# Fitting a nanobody to a mycobacterial DUF3168 protein

A tyrosine sits beside a proline in one loop of our target, a DUF3168 domain-containing protein from Mycobacteriaceae. Neighbouring loops and a helix bearing glutamates, a leucine and an arginine fill out the site.

Target sequence: MIRVQTVVLPILRAALPGVAVLSAPADVEHRSYPLVVVQRAGGTRNPNAPRLHALPVLEMTATSDVGPVEAEELYGRALDALLAAGHVRELVGPEPADSPQDTWAVSGTIRVSTKNPRS

Starting nanobody: QVKLEESGGGSVQTGGSLRLTCAASGRTDSILRVGWFRQAPGKEREFVSGILWNIDFTGYADSVKGRFTISRDNAKNTVDLQMNSLKPEDTAIYYCAAKTNKGSFRKPEDYDYWGQGTQVTVSS

Co-folded model of the target and the binder:
Amino acid sequence: MIRVQTVVLPILRAALPGVAVLSAPADVEHRSYPLVVVQRAGGTRNPNAPRLHALPVLEMTATSDVGPVEAEELYGRALDALLAAGHVRELVGPEPADSPQDTWAVSGTIRVSTKNPRS
Amino acid sequence: QVKLEESGGGSVQTGGSLRLTCAASGRTDSILRVGWFRQAPGKEREFVSGILWNIDFTGYADSVKGRFTISRDNAKNTVDLQMNSLKPEDTAIYYCAAKTNKGSFRKPEDYDYWGQGTQVTVSS
Repeated sequence: MIRVQTVVLPILRAALPGVAVLSAPADVEHRSYPLVVVQRAGGTRNPNAPRLHALPVLEMTATSDVGPVEAEELYGRALDALLAAGHVRELVGPEPADSPQDTWAVSGTIRVSTKNPRS
Repeated sequence: QVKLEESGGGSVQTGGSLRLTCAASGRTDSILRVGWFRQAPGKEREFVSGILWNIDFTGYADSVKGRFTISRDNAKNTVDLQMNSLKPEDTAIYYCAAKTNKGSFRKPEDYDYWGQGTQVTVSS
């Protein structure tokens, strides 16, 4: 579990009771919806300048079993919760994403500051 | 251990409105979400709308979007379905259902508790 996900997951879980919030998708047969998954998307250290602070990038995916509008609203609520807590900037807004049959997903990327986990 | 009671059904003309209420009692602290389903004669029970119990996150079937509004009253432990611009196709028995575990909004088999149903009839 990367440290950046341990910053964002508690924020999302507190803001979205009743929503499954995970750091990796479960098997399709065991998924609960609505669902938010946050995974490392990039934001690695530069190998040529390893002392520079990495700015972690996470992919956040919101999935609904109701429809695409609901998936977009779920993503927006999740993003708003992270923005209100601070330490987060959206890099790429929501785009339709691949999802299991009869579900709709949107995904975007966020950048997280790792220098101030305390507020 | 959750009990659900629907009210507010009845007959209206096309274009009319009705408000259904689902009253929850018992172990209401265990409810994760509430859904409204409907069943017309000769058809399978279908999803209408759902709401997360603890926040106002809602979902609607495409056939009712823009006409129906689901809402929750925390003080009364009720979930209402305001149905506007009713059409004859909306004629059905409407059921309130609650989930206390994981699953999906749309699948009736994922709901643990069901009300008795209330008839809604929309005449031409």

All structures and outcomes here come from a structure prediction model, so real binding may differ. Numbering is sequential along each chain, not an antibody scheme. Every replacement is in the nanobody, and each mutant is built on and compared with the incumbent, the best design so far.

## Arg33Gly + Leu52Phe + Asn54Leu + Phe57Leu

Arg33 in CDR1 hydrogen-bonds to the target's Gly18 and Tyr33 backbone. In CDR2, Leu52 meets target Pro34, Asn54 meets Pro17, and Phe57 spans Pro34 and the helix. What happens when all four change?

Prediction: The effect is negative. The model cannot place this mutant reliably, so no single replacement can be blamed.

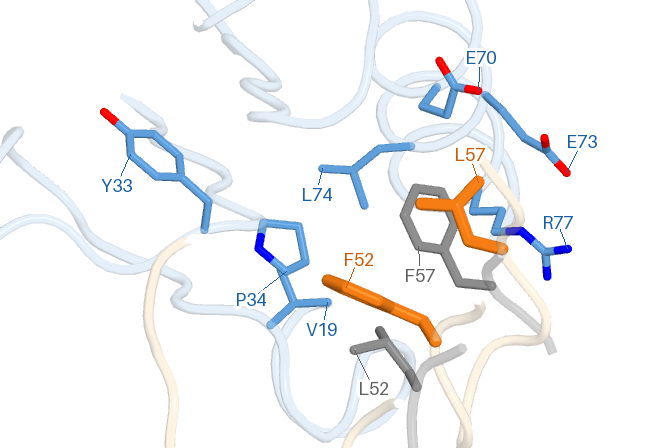
Phe57Leu and Leu52Phe near target Pro34 and Leu74, with old side chains gray, new ones orange and target residues blue. Here and below, any dashes link polar atoms that lie close in one sampled model; the text goes by what most predictions agree on, which may be fewer bonds.

## Ile55Met + Asp56Glu + Phe57Tyr + Phe105Ser

Ile55 rests against target Leu16 and Pro17, Asp56's backbone bonds to Arg77, and Phe57 covers Leu74. Phe105 in CDR3 contacts target Asp65 and Val66. Does a more polar surface suit them?

Prediction: Predicted affinity is lower, with no dependable pose. Serine may offer too little hydrophobic surface for that valine.

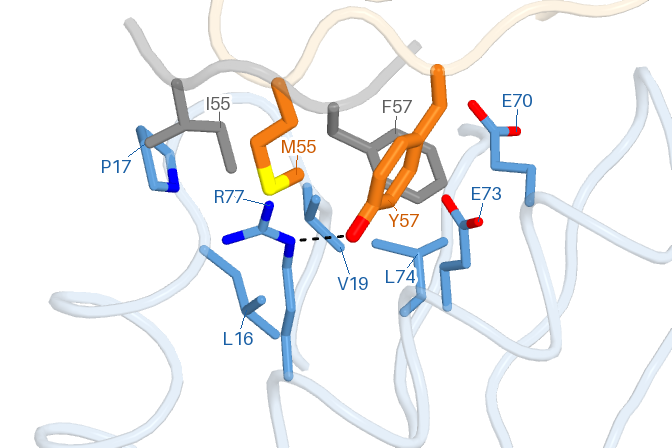
Phe57Tyr and Ile55Met beside target Leu16, Pro17 and Leu74.

## Arg33Ala + Leu52Phe + Asp56Asn + Gly59Asp

Arg33, Leu52 and Asp56 engage the target's Gly18 and Tyr33, Pro34, and Arg77 respectively, while Gly59 grazes Val66 and Glu70. How does this combination fare?

Prediction: It underperforms in silico and its placement is uncertain. An aspartate near target Glu70 could be repelled.

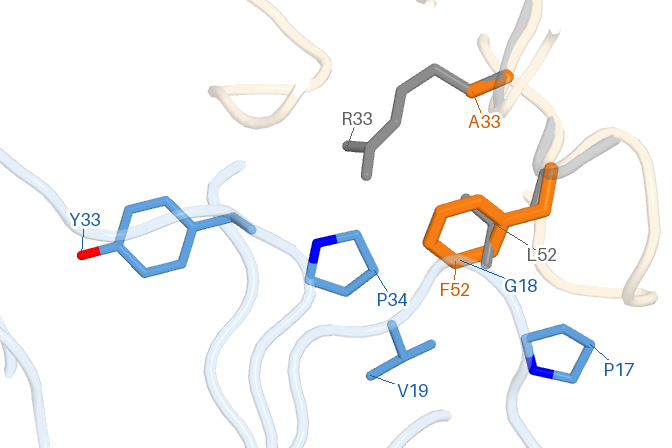
Leu52Phe and Arg33Ala, laid onto the earlier pose, near target Gly18, Tyr33 and Pro34.

## Ser104Gln + Phe105Met + Arg106Lys

Ser104 skims target Tyr33 and Asp65, while Phe105 and Arg106 both engage Asp65 and Val66. Can this stretch of CDR3 be rewritten?

Prediction: The mutant is less likely to bind, by the model. No trustworthy contacts emerge to explain why.

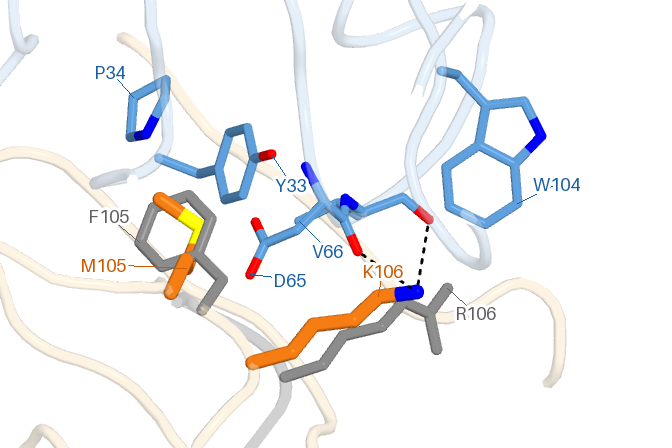
Arg106Lys and Phe105Met beside target Pro34, Asp65 and Val66.

## Leu52Lys + Phe57Pro + Gly103Leu

Leu52 and Phe57 share target Pro34, and Gly103 pairs backbone to backbone with Tyr33. What do lysine, proline and leucine do here?

Prediction: Together they are predicted to be damaging, leaving no clear pose. Proline may distort CDR2, and leucine may crowd the backbone pairing.

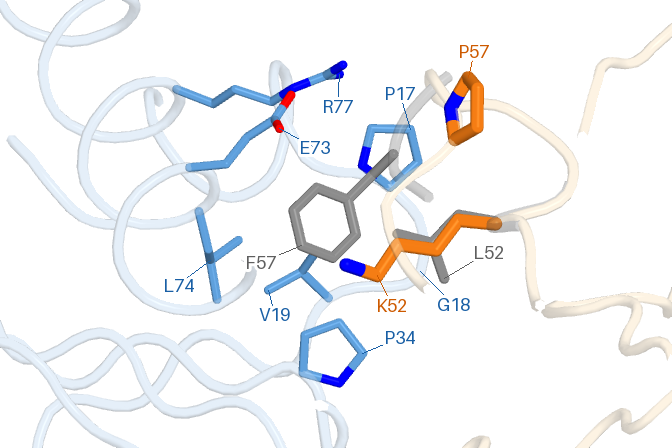
Phe57Pro and Leu52Lys, laid onto the earlier pose, near target Pro34 and Leu74.

## Asn54Ser + Thr58Leu + Gly59Pro + Ser104Ile

Asn54 leans on target Pro17. Thr58 and Gly59 only brush Glu70, as Ser104 does Tyr33. Is there room for more hydrophobic residues at these margins?

Prediction: Predicted affinity falls, and docking is unresolved. Proline may forbid a backbone shape that Gly59 allows.

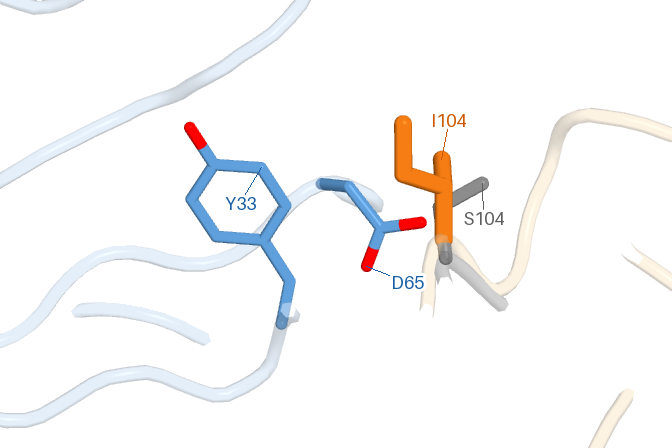
Ser104Ile beside target Tyr33 and Asp65.

## Arg33Ala + Phe57Leu + Lys102Met + Arg106Lys

Arg33 bonds to the target's Gly18 and Tyr33, and Phe57 stretches from Pro34 to the helix. Lys102 hardly reaches target Ser32, while Arg106 holds Asp65 and Val66. What follows from exchanging them?

Prediction: The effect is strongly positive, and all four replacements enter the new incumbent.

Ala33 makes no steady contact, but Met102 now lies against target Gly18 and Val19. Leu57 keeps to Glu73 and Leu74, and Lys106 retains a backbone bond to Asp65 while contacting Val66. The unchanged Phe105 gains backbone pairing with target Tyr33 and contact with Pro34.

Methionine's flexible, nonpolar chain plausibly suits the Val19 patch, perhaps using space the arginine vacates. The other three replacements each appeared in an underperforming mutant, which makes Met102 a tempting explanation, but nothing isolates it.

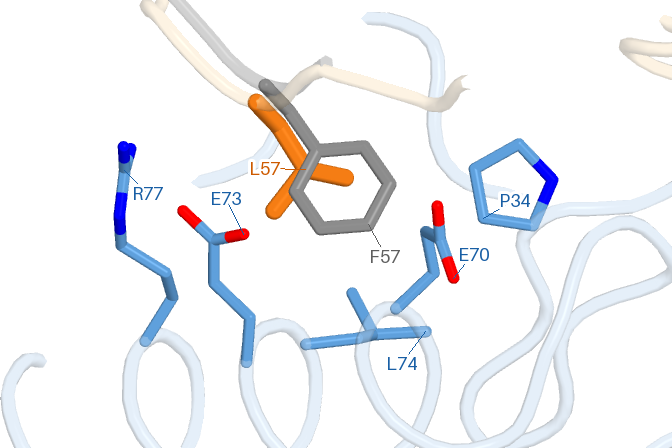
Phe57Leu among target Pro34, Glu73, Leu74 and Arg77.

## Gly103Asn + Ser104Lys + Phe105Tyr

Gly103 and Phe105 now both pair with target Tyr33's backbone, with Ser104 loosely between them. Will larger, more polar residues fit?

Prediction: Predicted affinity is much lower, with no convincing pose. A side chain at 103 may obstruct the close approach of the backbones.

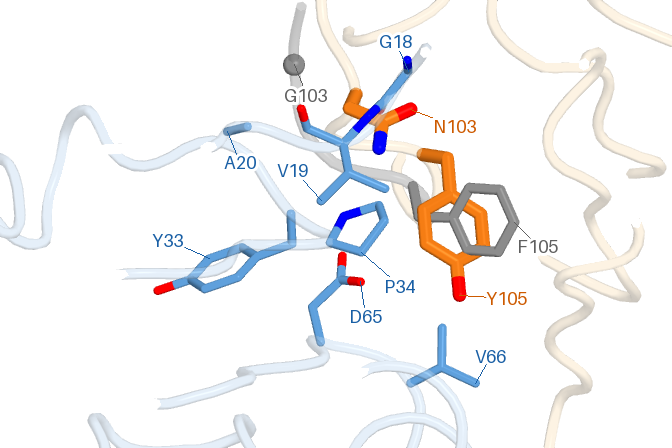
Phe105Tyr and Gly103Asn, laid onto the earlier pose, near target Tyr33, Pro34 and Val66.

## Leu52Tyr + Leu57Phe + Phe105Leu

Leu52 now touches target Gly18, Leu57 meets Glu73 and Leu74, and Phe105 covers Pro34 and Val66. What if aromatic bulk moves from CDR3 to CDR2?

Prediction: The mutant underperforms badly in silico and cannot be positioned with confidence. As with the earlier phenylalanine, a ring at 52 may be too bulky.

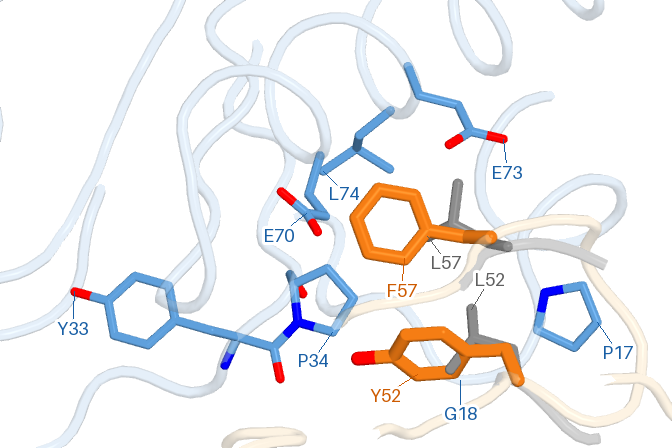
Leu57Phe and Leu52Tyr, laid onto the earlier pose, near target Gly18, Pro34 and Leu74.

## Leu52Lys + Ile55Leu + Leu57Phe + Ser104Asp

Leu52, Ile55 and Leu57 line the target's Gly18, Leu16 and Pro17, and helix respectively. Ser104 sits near target Asp65. How are two new charges and reshaped hydrophobes received?

Prediction: The effect is sharply negative, and no firm pose remains. Lysine may be poorly solvated at 52, and Asp104 could repel the target's aspartate.

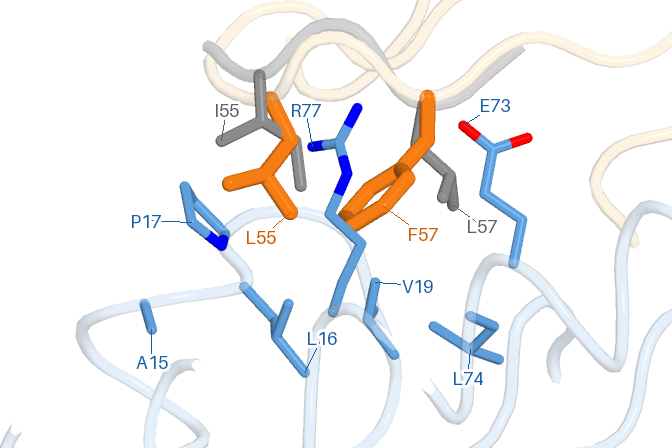
Ile55Leu and Leu57Phe, laid onto the earlier pose, near target Leu16, Pro17 and Leu74.

## Met102His + Ser104Tyr + Phe105Leu

Met102 covers target Gly18 and Val19, Ser104 skirts Tyr33, and Phe105 covers Pro34 and Val66. Can the rings move earlier in CDR3?

Prediction: By the model, binding is far less likely and its geometry unclear. Rigid, polar histidine may substitute poorly for methionine against a valine.

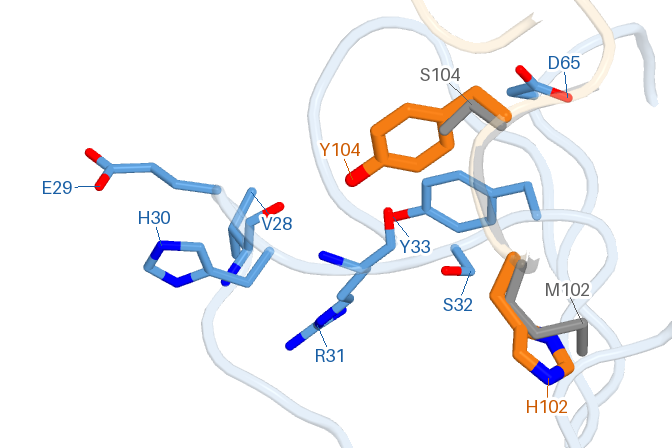
Met102His and Ser104Tyr, laid onto the earlier pose, near target Ser32, Tyr33 and Asp65.

## Leu32Tyr + Thr58Ala + Ser104Arg + Phe105Leu

Leu32 in CDR1 touches target Gly18, and Thr58 grazes Glu70 and Glu73. Ser104 and Phe105 face the target's Tyr33 and Pro34. Does a change across all three CDRs help?

Prediction: It is predicted to be very damaging, with no settled pose. Phe105Leu recurs in three large losses, so branched leucine may fit poorly, though it never appears alone.

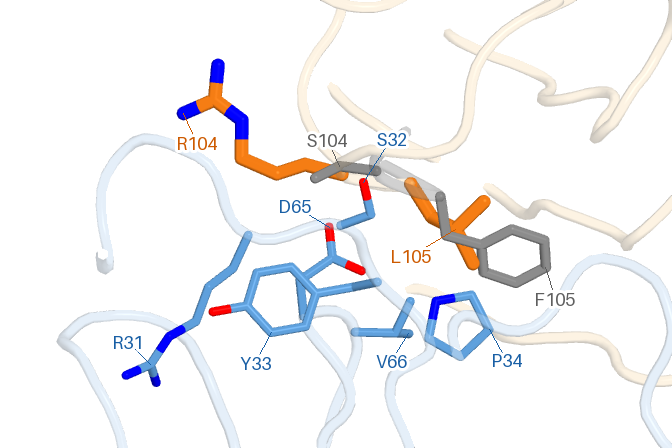
Phe105Leu and Ser104Arg beside target Tyr33, Pro34 and Asp65.

## Thr100Val + Ser104Gln + Phe105Met

Thr100 has no lasting target contact. Ser104 just reaches target Tyr33 and Asp65, while Phe105 engages Tyr33, Pro34 and Val66. What do valine and two unbranched chains bring?

Prediction: This mutant outperforms the incumbent in silico and takes its place, carrying all three replacements.

Gln104 lies against target Tyr33. Met105 keeps Pro34, gives up Val66, and trades the Tyr33 backbone bond for one to Asp65. Val100 still makes no steady contact. In CDR2, Leu52 regains target Pro34 and Leu57 reaches Arg77.

Flexible chains may let the loops settle more snugly. Yet the same Gln104 and Met105 underperformed with Lys106 on the starting design, so any benefit seems to depend on their surroundings, possibly including Val100.

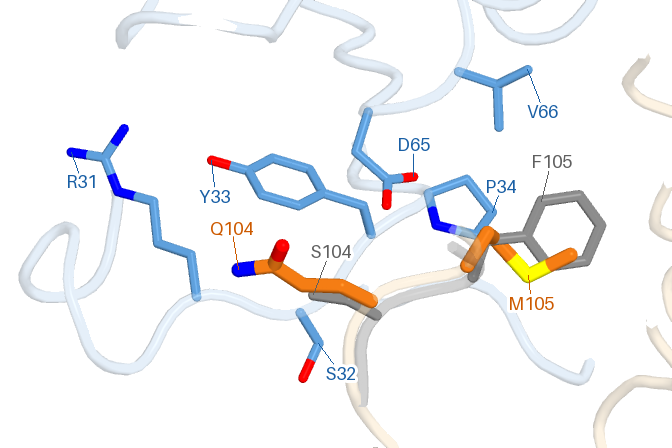
Phe105Met and Ser104Gln beside target Tyr33, Pro34 and Asp65.

## Ile55Met + Asp56Gly + Gly59His + Gln104Ile

Ile55 sits against target Leu16 and Pro17, Asp56 bonds to Arg77, Gly59 brushes Val66 and Glu70, and Gln104 meets Tyr33. Are these positions adaptable?

Prediction: Predicted affinity drops steeply, without a reliable pose. Glycine at 56 may loosen CDR2, while histidine may crowd position 59.

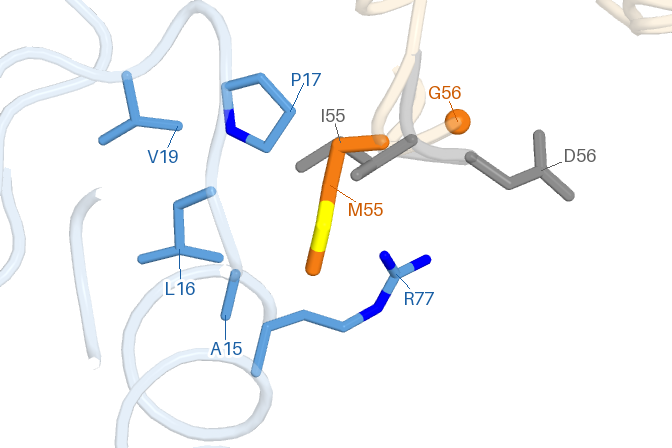
Ile55Met and Asp56Gly, laid onto the earlier pose, near target Leu16, Pro17 and Arg77.

## Thr58Ser + Met102Phe + Gly103Asn + Lys106Arg

Thr58 skims the target's helix, and Met102 covers Gly18 and Val19. Gly103 bonds to target Ser32 and Tyr33, and Lys106 holds Asp65 and Val66. Can CDR3 take more bulk?

Prediction: The effect is heavily negative, and the model finds no secure placement. Again, a ring at 102 or a side chain at 103 may not fit.

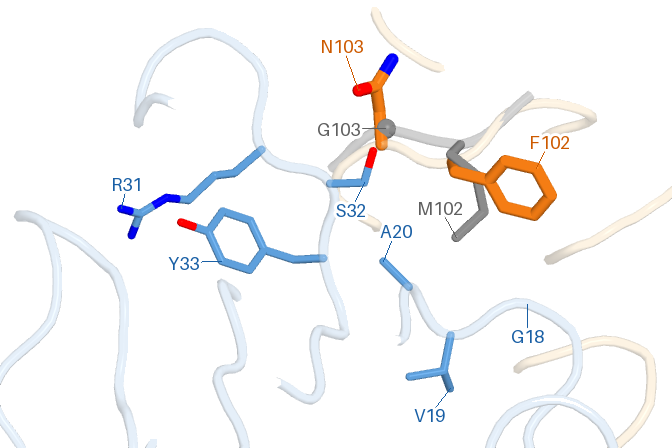
Met102Phe and Gly103Asn, laid onto the earlier pose, near target Val19, Ser32 and Tyr33.

## What this target wants

The best design carries Arg33Ala + Phe57Leu + Thr100Val + Lys102Met + Ser104Gln + Phe105Met + Arg106Lys. Its predicted affinity is far higher than the start's, though the modelled interface is only moderately confident.

Final nanobody: QVKLEESGGGSVQTGGSLRLTCAASGRTDSILAVGWFRQAPGKEREFVSGILWNIDLTGYADSVKGRFTISRDNAKNTVDLQMNSLKPEDTAIYYCAAKVNMGQMKKPEDYDYWGQGTQVTVSS

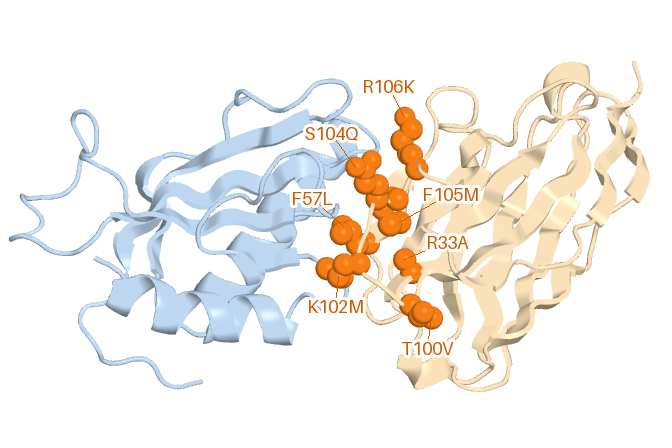
The final complex, with the target pale blue, the nanobody pale orange and changed side chains as orange spheres.

In CDR3, the predictions favor flexible methionines at 102 and 105, against target Val19 and Pro34. Between them belong Gly103, pairing with the target's Tyr33 backbone, and Gln104, lying against that residue. Lys106 covers target Asp65 and Val66.

In CDR2, they favor aliphatic Leu52, Ile55 and Leu57, facing target Pro34, Leu16 and Pro17, and the helix respectively, with Asp56's backbone bonded to Arg77. The framework contributes Phe47 against target Val66 and a salt bridge from Lys65 to target Glu70, neither ever varied.

The modelled losses argue against rings or charge at 52, rings at 102, leucine at 105, and any side chain at Gly59 or Gly103. Because every mutant combines several replacements, these preferences are inferences from combinations.